# Side-chain changes in a nanobody against an HTH family transcriptional regulator

A site built from strands, helices and loops asks a binder to cover nonpolar side chains while accommodating the charges and backbone polar groups between them. On this HTH family transcriptional regulator, isoleucine, valine and phenylalanine lie close to aspartate, glutamate and arginine. All structures and binding effects described here are predictions, and none has been measured.

Target sequence: MSAKKSFRPKILQTIRQANDNGDAAAAFYEDRRKWAEYLVAMPGLSDRAFRVGYWLSRRMNGDDKCCWYSVPGIAERMGKSERSIRYGIAELRERNVLIVIEEKGKQNCYFLHAPFM

Starting nanobody: DVQLVESGGGLVQAGGSLRVSCAASGRTDSIILVGWFRQAPGKEREFVAAILWYYRITYYADSVKGRFTISRDSAKNTVYLQMNSLKPEDTAVYYCAAIARFRIPRIEDEDKYDYWGQGTQVTVSS

This is the structural model for those sequences.
């Protein structure tokens, strides 16, 4: 992966303030693992949605707890059409496993979600 | 459905501090984000601050940044807004609101919030 991540969305400016004790990074990586297992076991989730979700989850780290990418950027990196990526993201959102935060003129920010979170 | 109840408003002198609270009940497991808005007499309601429920990531309007702190108590379904260095222009009815949807197009846009409290008055005297 050689894409540069030069932009941080405005939403991420306060992430480090929200997590002072250091335990949150370890808890995030455990949540990320459990999240993937939750999706594997989810009846009716399309392979496309799972692949998009897994791809996004692997770009998240314990400091940011999210990632930010444009749909064209995801499509390019996964070798898929933009429509396919949008469809996968919408499915994840409708299944309540992905929070999508939008900012005008900026890349979307993606957060994981699951009932155990 | 989610119910929100604000409390803690009152009268305070300029330069003082006040904490308002937003207690959530009902389907609180559906809450994704909680925001505070305020409306001064004769003005449009404006965004103040917001917090992601699970992640506790916070957002502030430029006018309150550095003076106000939003937080959440995990043991109580309650969101707090700590207001320090208060100015007369902070006088307003403060409302809490919640988003229960997984797409958040603009956190500052009051039209995107699904549930609202009834508000609590904050008055900052000169």

Numbering is sequential along each chain, with no antibody scheme. Initially, the binder's CDR2 loop sits against target Asp31, Phe111 and Met117, while CDR3 follows the target strand from Ile99 to Glu102. Each round alters the parent sequence, meaning the best binder so far.

## Round 1: Trp59, Gln103 and Phe104

With tryptophan in place of Tyr59, glutamine in place of Arg103 and phenylalanine in place of Ile104, predicted affinity falls. The tryptophan reaches target Ile101 from CDR2, but CDR3 loses its salt bridge to target Glu102 and its backbone hydrogen bonds to the strand. These losses probably outweigh the added packing.

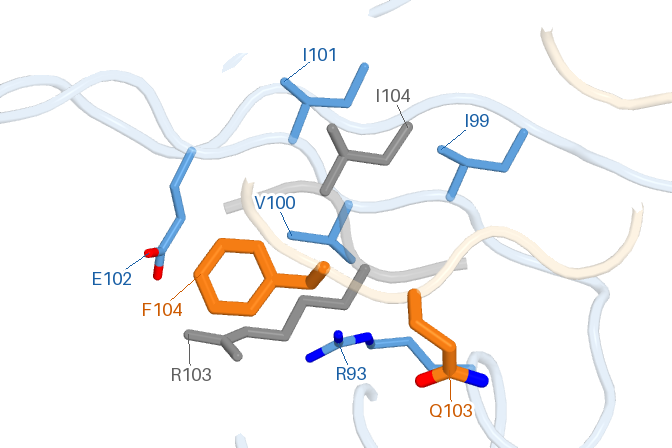
Phenylalanine replaces Ile104 and glutamine replaces Arg103 near target Arg93 and Glu102, with old side chains gray, new ones orange and target residues blue. Only one of the repeated predictions is pictured each time, with dashes for its possible hydrogen bonds; the text follows the consensus of the predictions, so the two can differ.

## Round 2: Phe59, His102 and Val104

Phenylalanine in place of Tyr59, histidine in place of Phe102 and valine in place of Ile104 are together expected to reduce affinity. The histidine gains a hydrogen bond to target His113 but gives up packing against Arg93 and Ile99. Backbone pairing with the target strand again disappears, a plausible cost.

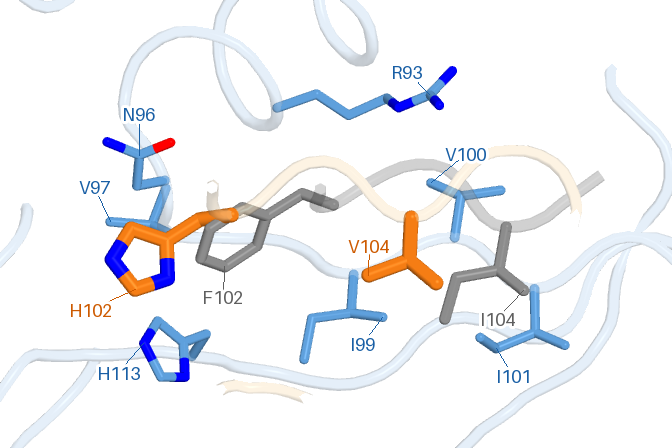
Histidine replaces Phe102 and valine replaces Ile104 near target Ile99 and His113.

## Round 3: Phe55

With phenylalanine in place of Tyr55, predicted affinity falls sharply. No reliable complex is modelled. The CDR2 tyrosine lies against target Lys65, Phe111 and Met117 and hydrogen-bonds to the Leu112 backbone. Since only its hydroxyl is removed, that bond appears to be an important anchor.

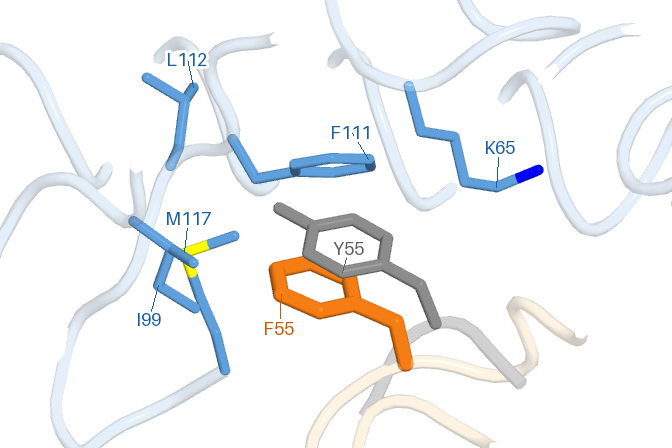
Phenylalanine replaces Tyr55 near target Phe111 and Leu112.

## Round 4: Thr55, Leu57 and Ala105

A variant with threonine in place of Tyr55, leucine in place of Ile57 and alanine in place of Pro105 is predicted to bind far worse. Its placement is uncertain. Threonine has a hydroxyl but is probably too short to reach target Leu112, although the other changes may contribute.

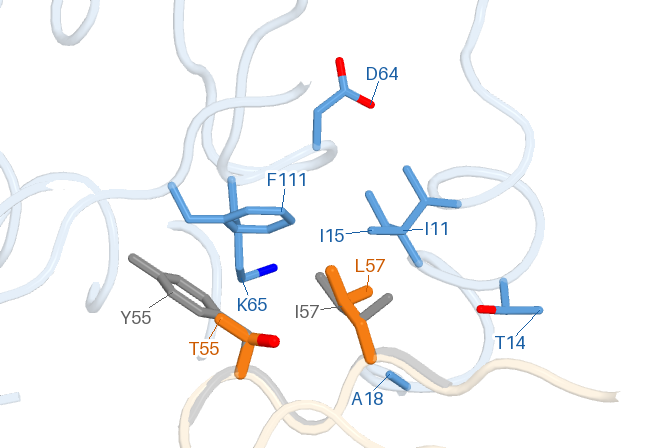
Leucine replaces Ile57 and threonine replaces Tyr55, overlaid on the parent pose near target Ile15 and Phe111.

## Round 5: Met103

Methionine in place of Arg103 is expected to reduce affinity greatly. No dependable binding geometry emerges. Methionine is long but uncharged, which suggests that this parent sequence relies on the arginine's salt bridge to target Glu102.

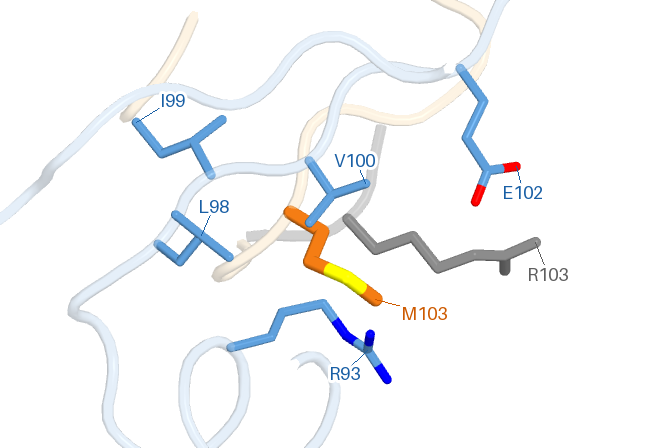
Methionine replaces Arg103, overlaid on the parent pose near target Arg93 and Glu102.

## Round 6: Met104

Predicted affinity falls steeply with methionine in place of Ile104. The isoleucine rests on target Ile101 and pairs through its backbone with Val100 and Glu102, whereas methionine only grazes the surface. Binder Phe102 also loses its backbone bond, suggesting that the disturbance spreads along CDR3.

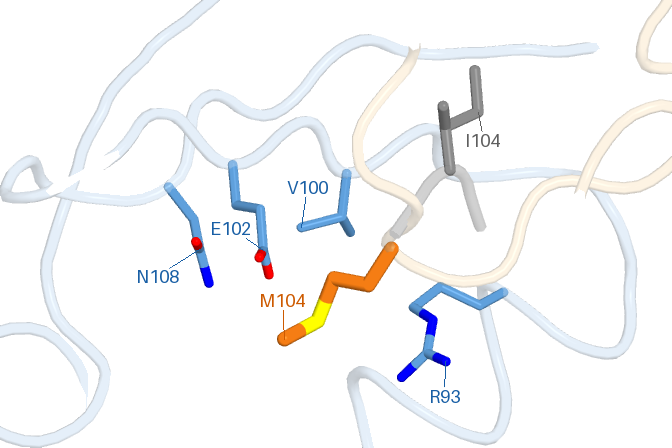
Methionine replaces Ile104 near target Arg93 and Val100, with the parent overlaid on the new pose.

## Round 7: Lys104

Lysine in place of Ile104 leaves predicted affinity about the same. This residue also loses the strand pairing, but the binder shifts, bringing its Ile32, Tyr54 and Tyr59 against target His113, Asp31 and Ile101, respectively. Those contacts may compensate, though they do not clearly explain why lysine fares so differently from methionine. The parent sequence is retained.

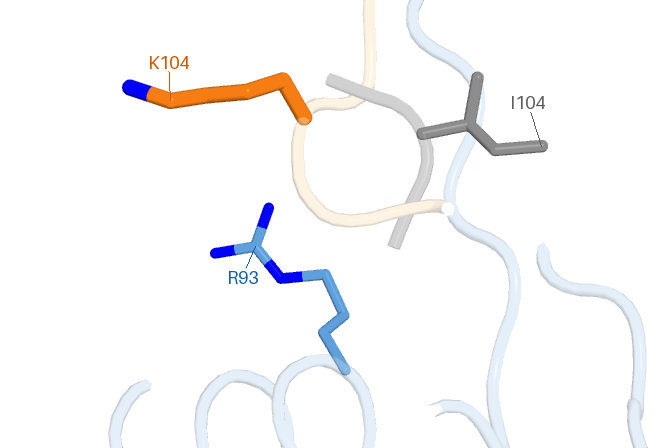
Lysine replaces Ile104 near target Arg93, with the parent overlaid on the new pose.

## Round 8: Val54, Trp55 and Ile105

With valine in place of Tyr54, tryptophan in place of Tyr55 and isoleucine in place of Pro105, predicted affinity rises. Tryptophan, whose ring NH is a donor, keeps the hydrogen bond to target Leu112 and adds packing against Phe28. Valine loses the bond to target Asp31.

In CDR3, Ile105 now pairs with target Val100 and Glu102, plausibly because it has the backbone NH that proline lacks. Binder Arg103 loses its salt bridge, while binder Asp62 gains one to target Lys10. The three changes cannot be credited separately, and all are carried forward.

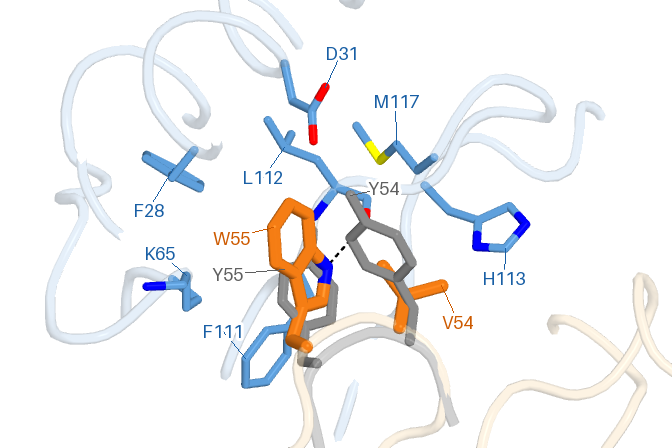
Tryptophan replaces Tyr55 and valine replaces Tyr54 near target Phe28, Asp31 and Leu112.

## Round 9: Tyr102, Val104 and Pro107

Tyrosine in place of Phe102, valine in place of Ile104 and proline in place of Ile107 are expected to reduce affinity greatly. The aromatic ring leaves target Leu98, Ile99 and His113, the valine loses Val100, and the proline loses Ile11 and scarcely reaches Ile101. Thinner packing throughout CDR3 is the likely cause.

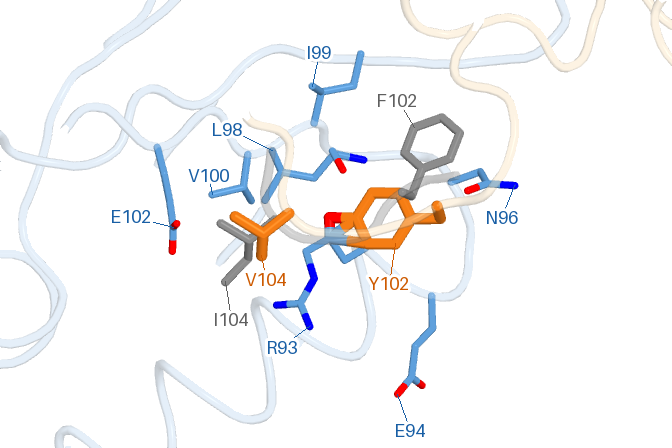
Tyrosine replaces Phe102 and valine replaces Ile104 near target Arg93, Asn96 and Val100.

## Round 10: Tyr54

With tyrosine in place of Val54, the nanobody is predicted to bind better. The restored ring covers target Met117 and again hydrogen-bonds to Asp31, which binder Trp55 now also contacts. This reversal suggests that round 8 succeeded despite its valine. Tyrosine joins the parent sequence.

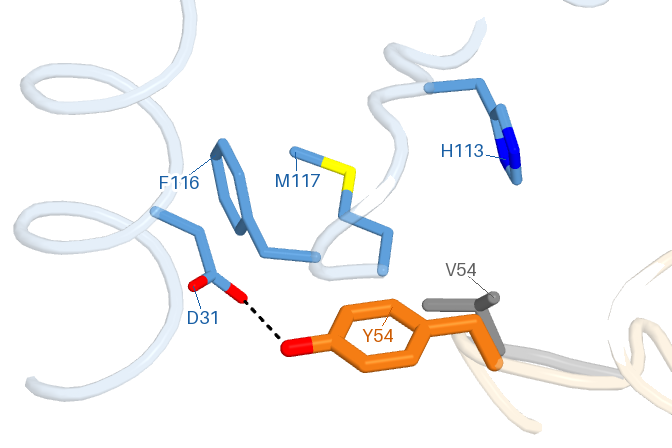
Tyrosine replaces Val54 near target Asp31 and Met117.

## Round 11: Thr57, Val100 and Val107

Threonine in place of Ile57, valine in place of Ala100 and valine in place of Ile107 are expected to enhance affinity. The threonine keeps target Phe111 but releases Ile11, Ile15 and Lys65. Binder Val100 makes no persistent contact, binder Val107 only brushes target Ile101, and the salt bridge to target Lys10 disappears. Although binder Tyr59 gains target Ile101, the contacts do not explain the improvement. All three changes are kept.

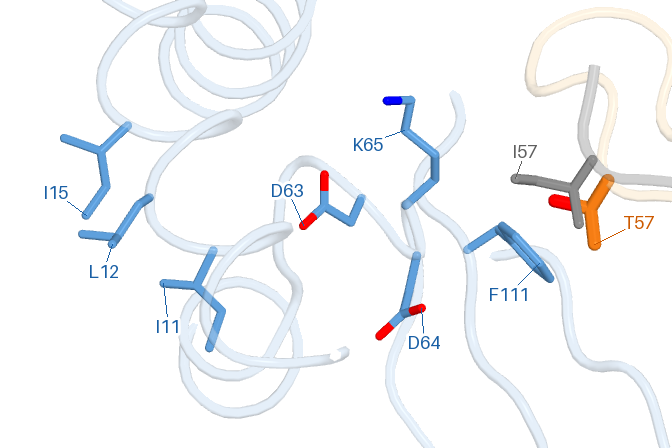
Threonine replaces Ile57 near target Ile11, Ile15 and Phe111.

## Round 12: Trp104

Predicted affinity falls with tryptophan in place of Ile104. The ring retains contact with target Arg93, Val100 and Glu102 and adds Asn108, so no lost contact accounts for the result. Its bulk may strain the loop.

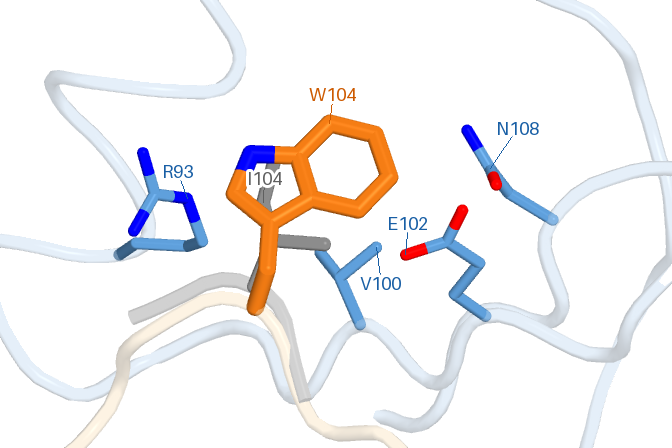
Tryptophan replaces Ile104 near target Arg93, Glu102 and Asn108.

## Round 13: Asn52, Tyr105 and Asp106

With asparagine in place of Leu52, tyrosine in place of Ile105 and aspartate in place of Arg106, the nanobody is predicted to bind far worse. It cannot be placed reliably. In the parent sequence, Leu52 covers target Ile101 and Phe111, Ile105 pairs with the strand, and Arg106 forms a salt bridge with target Glu102. Added polarity, added bulk and charge repulsion, respectively, could each contribute.

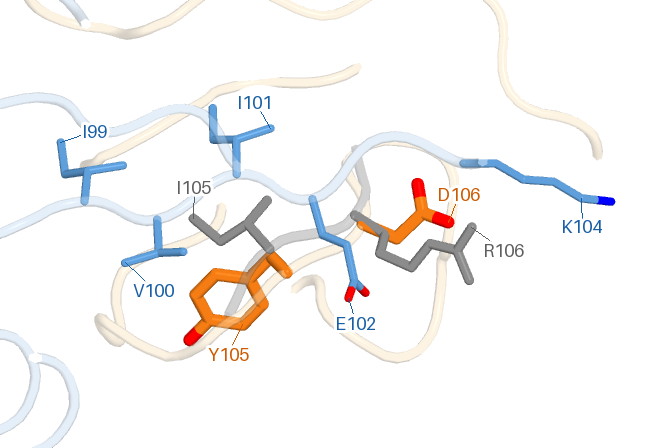
Tyrosine replaces Ile105 and aspartate replaces Arg106, overlaid on the parent pose near target Val100 and Glu102.

## Round 14: Glu55, Arg59 and Tyr103

Glutamate in place of Trp55, arginine in place of Tyr59 and tyrosine in place of Arg103 make predicted affinity fall sharply. No convincing complex results. A carboxylate probably suits the aromatic surroundings of target Phe28 and Phe111 poorly and cannot donate a hydrogen bond to Leu112, but its effect is not isolated.

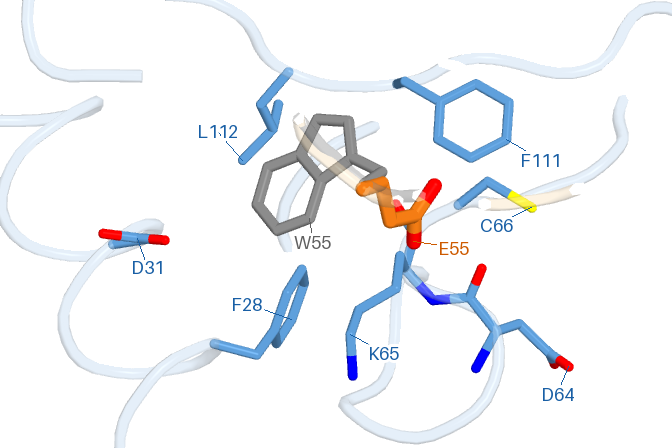
Glutamate replaces Trp55, overlaid on the parent pose near target Phe28, Asp31 and Phe111.

## Round 15: Val32, Leu57 and Tyr102

A variant with valine in place of Ile32, leucine in place of Thr57 and tyrosine in place of Phe102 is predicted to bind worse. All three positions keep their partners, and the tyrosine adds a hydrogen bond to target His113. Binder Trp55 loses packing against target Leu112, but the cause remains unclear.

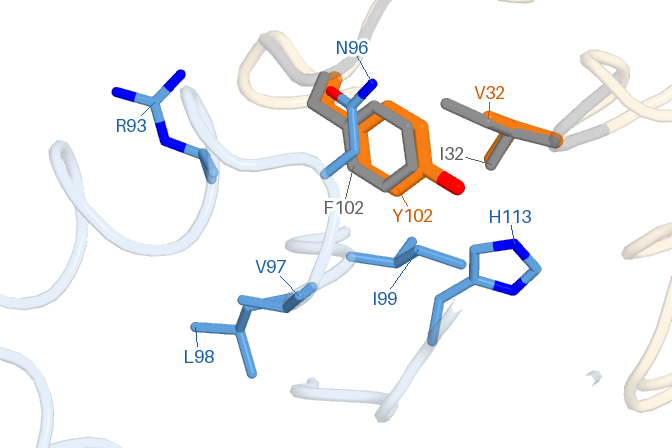
Tyrosine replaces Phe102 and valine replaces Ile32 near target Ile99 and His113.

## Round 16: Gln103

With glutamine in place of Arg103, predicted affinity is essentially unchanged, and the parent sequence stays. Both residues merely skim target Arg93 and Val100. In contrast to round 5, the charge seems dispensable, probably because binder Arg106 now engages target Glu102.

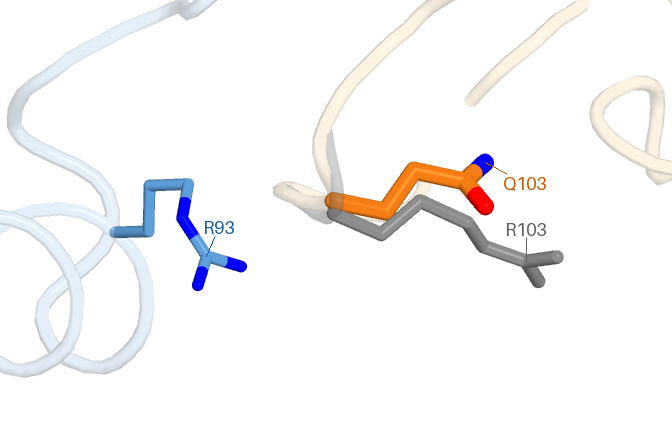
Glutamine replaces Arg103 near target Arg93.

## The resulting design and the target's preferences

The best design comes from round 11 and is predicted to bind far better than the start, with a confidently modelled interface. Its new residues are Trp55, Thr57, Val100, Ile105 and Val107.

Final sequence: DVQLVESGGGLVQAGGSLRVSCAASGRTDSIILVGWFRQAPGKEREFVAAILWYWRTTYYADSVKGRFTISRDSAKNTVYLQMNSLKPEDTAVYYCAAIVRFRIIRVEDEDKYDYWGQGTQVTVSS

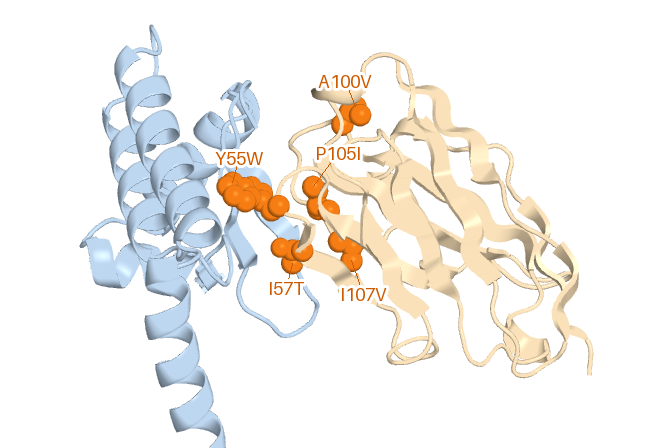
The final complex shows the target in pale blue, the binder in pale orange and side chains that differ from the start as orange spheres.

In CDR2, the predictions favor aromatic hydrogen-bond donors: tyrosine at 54 for target Asp31, and tryptophan, or earlier tyrosine, at 55 for the target Leu112 backbone. Nonpolar binder residues supply the surrounding packing, with Leu52 on target Ile101 and Phe111, and binder Ile32 and Phe102 on target Ile99. In CDR3, the favored arrangement has isoleucine at 104, a backbone at 105 able to pair with the target strand, and an arginine, here at 106, within reach of target Glu102.

The predictions argue against removing the donor at binder position 55, shortening 54 to valine, placing methionine or tryptophan at 104, or leaving target Glu102 without a positive partner. Histidine and tyrosine at binder position 102 also look unfavorable, although both appear only alongside other changes.